# Side-chain recognition at a DsbD N-terminal domain

The target is a gammaproteobacterial protein containing the N-terminal domain of the thiol:disulfide interchange protein DsbD.

Target sequence: MLRLSKFSILCILLTWNLASSAPELIAEFKGTGNQTTVEFSVTAPWILDWRINSDYNKMVSFDLDLVDGTTGVLQGNVLRAKALGNGVRMFTTSGKYRFRINASFIRWHLKVQELTNEEAELYKPRRPR

Starting design, a 63-residue minibinder: QQNYQFNFSFSSIEAMIAFLEYLEAELERVLAAGDEDDQDARDDEENLRARIAYIREQIAEAQ

A model of the two together, with the target as the first chain:
């Protein structure tokens, strides 16, 4: 006589629709200049939404690395830029990480968001033949 | 004037349109928050407007 499952199914469907319209925010970091962030944990697929801003439009530099959260071992260079801009980078590896930022004359803003599989399809490159 | 770098990858025109809808909703949320004296909020609005314009251009070029 358990009727809970029918209501749970409806709630799950509603939750999935909401999640499909907006990625889940896991971590957000803002700053200027050099910094290594605190650790964050993600389950793939996930994105980094990055934005770099400045009062200057020359002599800016931004170097962003993803490192293992515990060991600090470099996992990869995410972005190396000499101009302002913004973008999104998708990742397919789960884990505990930190960002290591080396920046000159840059206000930076990093958002880490986990994606559903449907959301992740938006960011994949068109398949080459 | 400033050259912005845009770094996005999309699977289709339909994916770009879906992303544009998401961005327009995000911009509306940022504007409704109304924190005009916060540099971070002004940076976010500027970045979103530039991103929206870029994605609209990419859609037009792909059609």

The binder's short strand forms backbone hydrogen bonds with target Leu84, Asn86 and Val88. The following loop and first helix lie against the target's Glu121 to Pro125 stretch, while the second helix faces a polar sheet bearing target Asp49, Arg51, Asn53 and Arg107. Both chains have an Arg51.

All structures and binding effects described here are computed, not measured.

## 1. Asn7His and Asp44Asn

With Asn7His and Asp44Asn together, computed binding goes up. In the binder's strand, His7 keeps the packing on target Trp50 and the backbone bonds to target Asn86 and Val88. In the second helix, Asn44 trades a salt bridge with target Arg51 for a hydrogen bond and loses its bond to target His109. Binder Arg51 gains a bond to the backbone of target Gly87. These contacts do not single out either mutation, and both are carried forward.

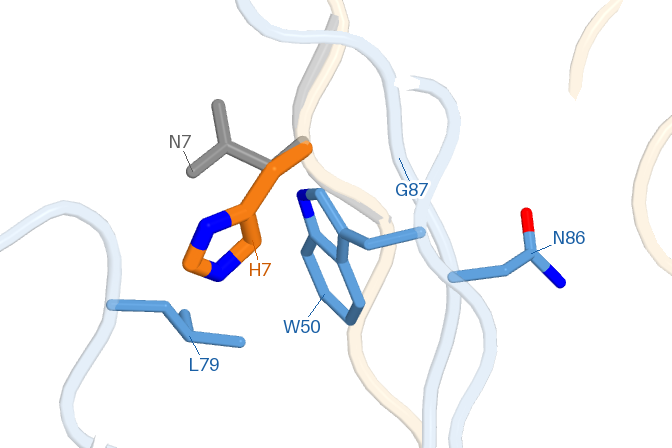
Asn7His beside target Trp50, Leu79, Asn86 and Gly87, with the old side chain gray, the new one orange and target residues blue. Dashes in these pictures mark polar contacts in a single prediction; the text goes by what most predictions agree on, which may be fewer bonds.

## 2. Gln39Asp

Gln39Asp ranks lower than the best design so far. Gln39, in the second helix, packs against target Arg107, whereas aspartate hardly reaches it. Binder Asp40 also loses its salt bridge with target Lys30. An acid might seem suited to an arginine neighbour, but it is probably too short to benefit.

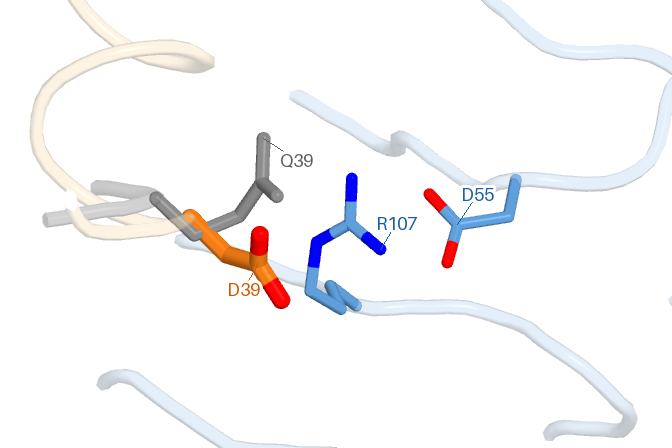
Gln39Asp with target Asp55 and Arg107.

## 3. Tyr4Leu and His7Asn

The predicted effect of Tyr4Leu with His7Asn is strongly negative. Tyr4, just before the binder's strand, rests on target Leu84 and Gly85 and hydrogen-bonds to target Asn86. Leucine, lacking the ring and hydroxyl, keeps only Leu84. Asn7 preserves the histidine's contacts, so position 4 is the likelier cause, though neither mutation is isolated.

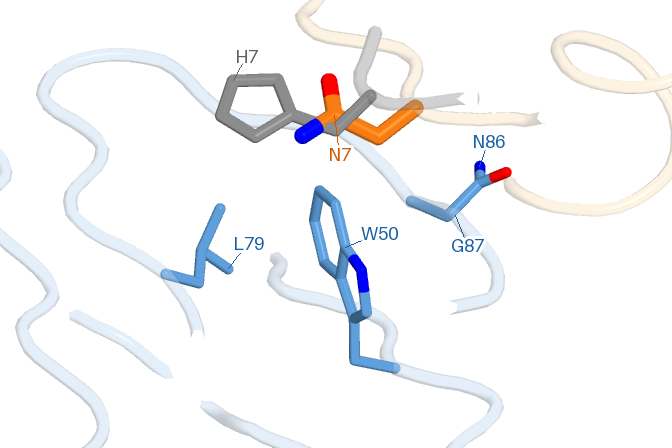
His7Asn with target Trp50, Leu79, Asn86 and Gly87.

## 4. Phe19Trp

Phe19Trp sends computed binding sharply down. In the first helix, Phe19 only grazes target Tyr123, while tryptophan packs on both Tyr123 and target Val88. Binder Glu26 also gains salt bridges, although binder Arg51 loses its bond to target Gly87. The mostly richer contacts do not explain the drop; the larger ring may be hard to accommodate.

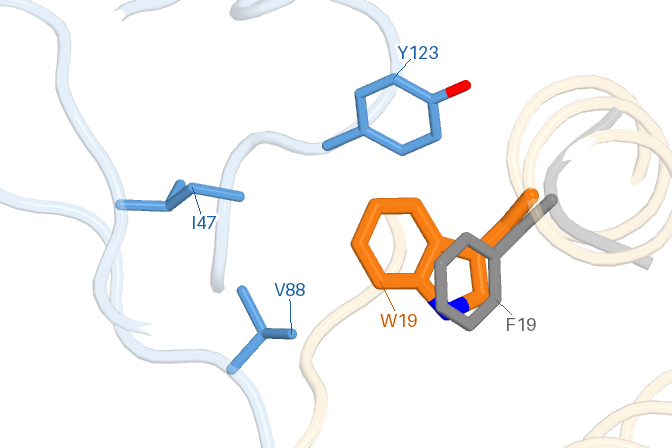
Phe19Trp with target Ile47, Val88 and Tyr123.

## 5. Phe8Val and Ser9Asp

The variant carrying Phe8Val and Ser9Asp ranks far lower. Just past the binder's strand, Phe8 covers target Asn86, Gly87 and Val88, but valine merely brushes Val88. Asp9, like serine, makes only glancing contact near target Pro125. Losing the aromatic cover is a plausible cause, though the new charge may contribute.

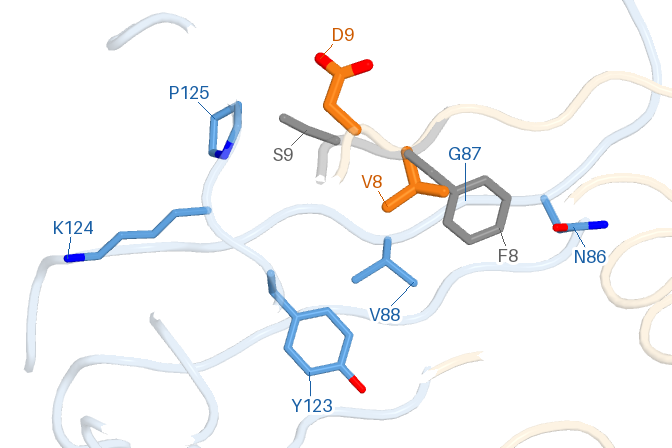
Phe8Val and Ser9Asp with target Asn86, Gly87, Val88, Tyr123, Lys124 and Pro125.

## 6. Tyr4Glu and His7Leu

Tyr4Glu with His7Leu has a large negative predicted effect. Glutamate gives up the tyrosine's packing on target Leu84 and Gly85 and its bond to target Asn86. Leu7 retains the packing on target Trp50 and the backbone pairing. As in variant 3, suspicion falls on the missing tyrosine, but position 7 again changes alongside it.

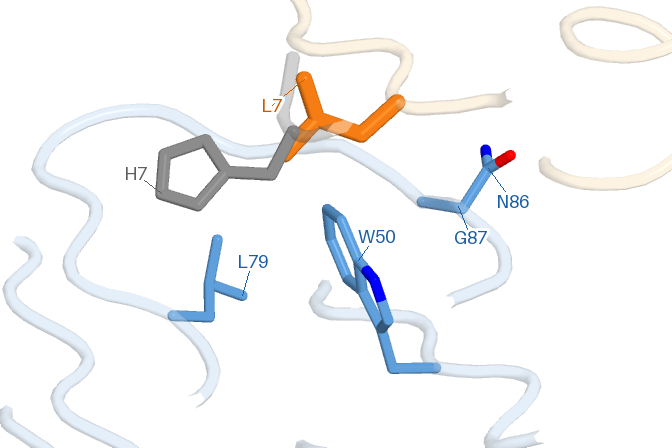
His7Leu with target Trp50, Leu79, Asn86 and Gly87.

## 7. Phe6Leu and Gln39Tyr

Computed binding falls steeply with Phe6Leu and Gln39Tyr. In the strand, leucine largely loses the phenylalanine's packing on target Asn86, and binder Phe8 loses hold of that residue too. Tyr39 keeps target Arg107 and adds packing and a hydrogen bond with target Asp55. Weaker coverage of Asn86 may outweigh these gains, or the tyrosine may itself be unsuitable.

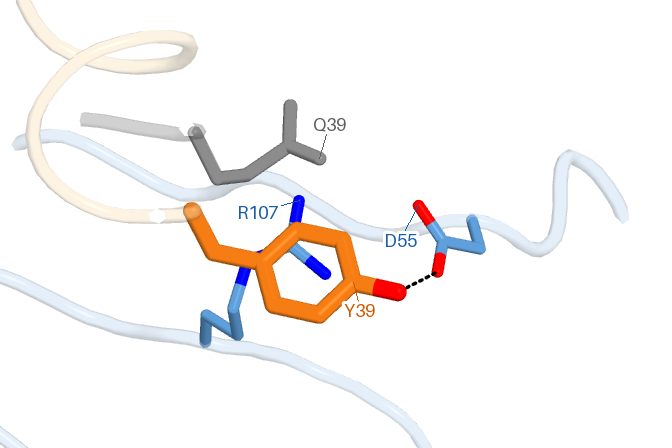
Gln39Tyr with target Asp55 and Arg107.

## 8. His7Tyr and Phe10Asn

Combining His7Tyr and Phe10Asn gives a variant that ranks much lower. Beforehand, His7 packs on target Trp50 and the loop residue Phe10 lightly touches target Leu122 through Arg126. The variant cannot be placed reliably on the target, so its contacts are unknown. Crowding at position 7 and loss of a hydrophobic support at position 10 are both possible.

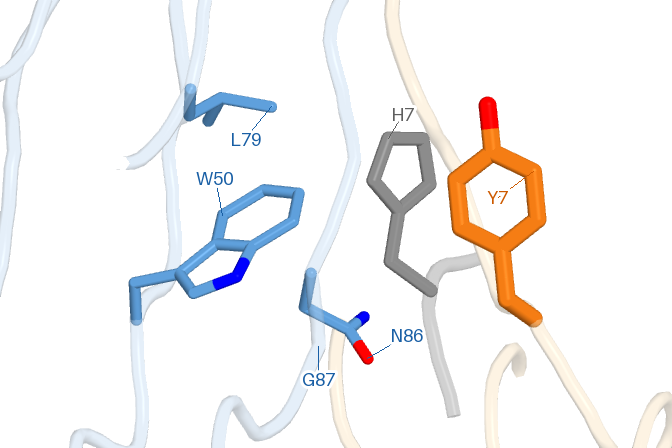
His7Tyr, laid onto the earlier design's pose, with target Trp50, Leu79, Asn86 and Gly87.

## 9. Gln39Arg and Asp43Asn

For Gln39Arg with Asp43Asn, the predicted effect is heavily negative. Both original side chains meet target Arg107, Gln39 by packing and Asp43 through a salt bridge. Asp43 also packs on target Asn53. The variant's position on the target is uncertain, but removing an acid and adding a positive charge beside Arg107 could turn attraction into repulsion.

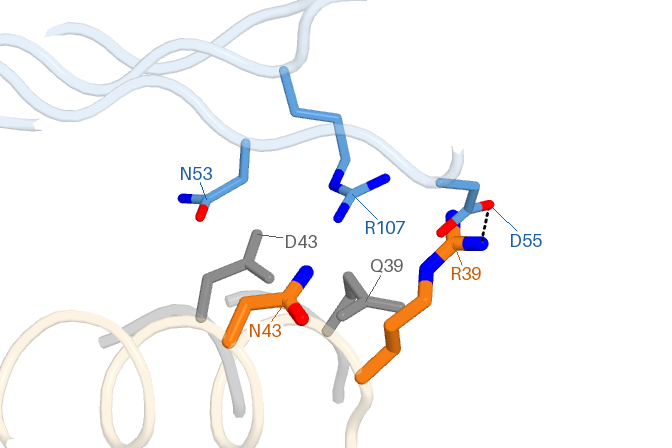
Gln39Arg and Asp43Asn with target Asn53, Asp55 and Arg107.

## 10. Ser9Gln

Ser9Gln raises computed binding. From the binder's loop, serine only skims target Leu122 through Pro125, whereas glutamine packs against Pro125. Its extra methylene groups probably supply the reach to meet the proline ring. This variant becomes the best design so far.

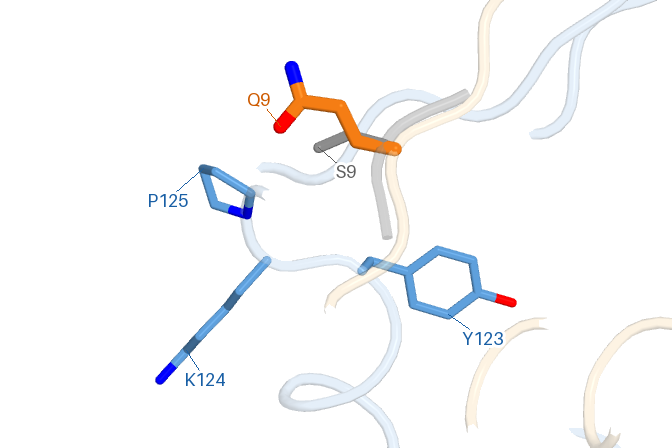
Ser9Gln with target Tyr123, Lys124 and Pro125.

## 11. Phe8Trp and Asn44Ile

Phe8Trp paired with Asn44Ile ranks far below the best design so far. Trp8 still packs on target Gly87 and Val88, but meets target Asn86 through a hydrogen bond instead of packing. Ile44 cannot make the asparagine's bond to target Arg51, and binder Asn47 loses its bond to target Asn53. A hydrocarbon in this polar network may be costly, as may the bulkier ring.

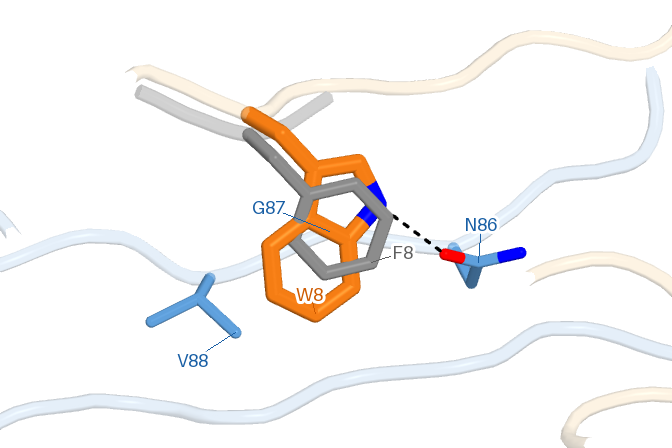
Phe8Trp with target Asn86, Gly87 and Val88.

## 12. Asp40Trp and Arg51Gln

With Asp40Trp and Arg51Gln, computed binding drops a long way. In the second helix, Asp40 scarcely meets target Lys30, while tryptophan spreads over target Lys30, Gly31, Thr32, Arg107 and His109. Binder Gln51 keeps target Asn86 but loses the salt bridge with target Asp49 and the bond to target Gly87. The new surface may fail to replace that charge pair, although the tryptophan could also be at fault.

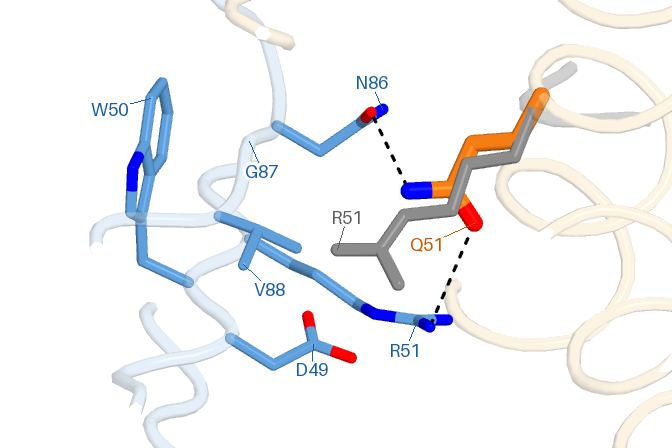
Binder Arg51Gln with target Asp49, Trp50, Arg51, Asn86, Gly87 and Val88.

## 13. Ala18Val and Tyr22Met

The predicted effect of Ala18Val with Tyr22Met is positive. Neither original side chain in the first helix holds a steady contact at this stage. Val18 now packs on target Leu122 and Met22 on target Pro23. Binder Phe19 settles onto target Val88 and Tyr123, and binder Glu26 pairs with target Arg51, though the bond to target Gly87 is lost. A closer hydrophobic fit is the likely benefit, with the credit undivided. Both mutations are kept.

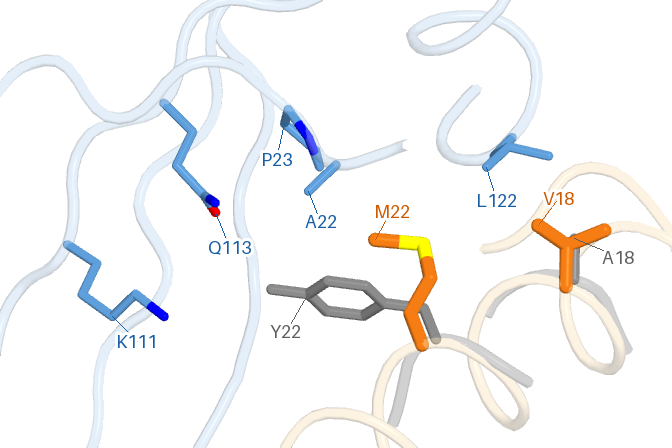
Tyr22Met and Ala18Val with target Ala22, Pro23, Lys111, Gln113 and Leu122.

## 14. Arg51Ser

Binder Arg51Ser alone ranks far lower. Serine retains a hydrogen bond to target Asn86 but loses the packing there and the salt bridge with target Asp49. Binder Tyr4 also loses its bond to Asn86. Relief from the like charge of target Arg51 apparently does not compensate. Together with variant 12, this suggests the position needs both length and positive charge.

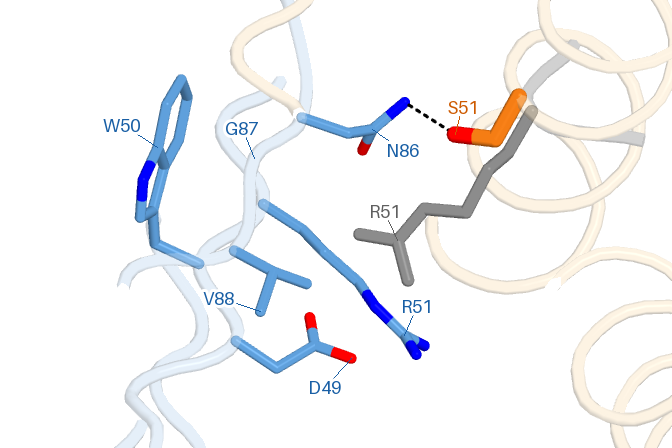
Binder Arg51Ser with target Asp49, Trp50, Arg51, Asn86, Gly87 and Val88.

## 15. Phe8Tyr

Phe8Tyr leaves computed binding essentially unchanged. Tyrosine preserves the packing on target Asn86, Gly87 and Val88 and adds a hydrogen bond to Asn86. Meanwhile binder Tyr4 loses its own bond there, and salt bridges shift from binder Glu26 to Asp40. Gains and losses may simply cancel, and Phe8 stays.

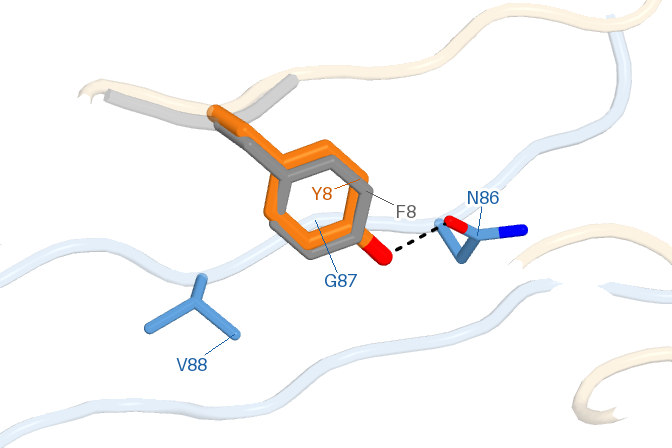
Phe8Tyr with target Asn86, Gly87 and Val88.

## 16. Gln5Asn and Ala15Val

Gln5Asn with Ala15Val has a markedly negative predicted effect. Asn5 keeps the strand's backbone bonds but loses the glutamine's packing on target Ala83. In the first helix, Val15 meets target Leu122 as alanine does. Binder Phe8, Gln9 and Phe10 each lose some packing, suggesting that the shorter amide or the branched valine unsettles the intervening loop.

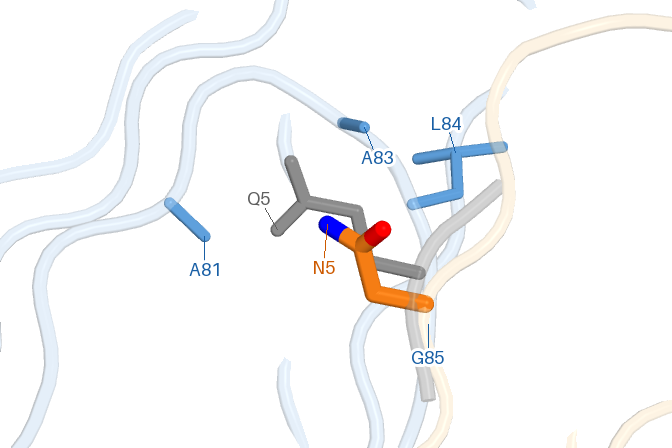
Gln5Asn with target Ala81, Ala83, Leu84 and Gly85.

## What the target wants from a binder

The best design overall is variant 13, carrying Asn7His, Ser9Gln, Ala18Val, Tyr22Met and Asp44Asn. It ranks far higher than the start, and its interface is predicted with confidence.

Final sequence: QQNYQFHFQFSSIEAMIVFLEMLEAELERVLAAGDEDDQDARDNEENLRARIAYIREQIAEAQ

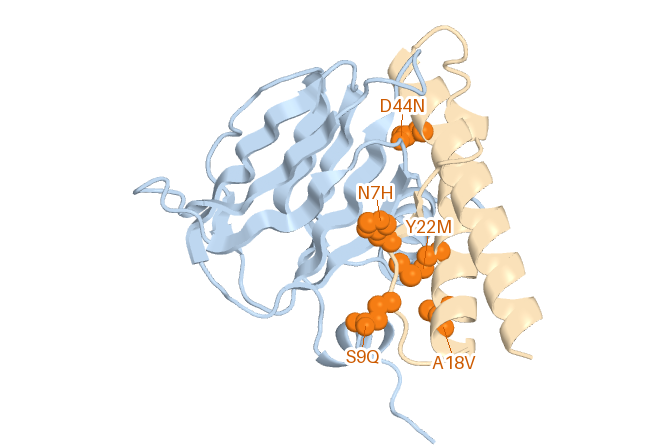
The final complex, with the target pale blue, the binder pale orange and side chains that differ from the start as orange spheres.

The predictions favor a binder strand paired through its backbone with target Leu84, Asn86 and Val88. Around it they favor Tyr4, Gln5, Phe6, His7 and phenylalanine or tyrosine at position 8, although most of this evidence comes from paired mutations.

Toward target Pro23 and the Leu122 to Pro125 stretch, they favor a glutamine with enough reach at binder position 9 and a moderately sized hydrophobic face of Ala15, Val18, Phe19 and Met22.

On the polar sheet, the clearest predicted need is binder Arg51 opposite target Asp49. Binder Gln39 and Asp43 appear to suit target Arg107, and binder Asn44 supplies hydrogen bonds to target Arg51 and His109.

The predictions argue against shortening binder residues 39 or 51 and against tryptophan at 19. More tentatively, they disfavor removing the aromatic rings around the strand or adding positive charge beside target Arg107. Extra contacts alone are no guarantee of better computed binding.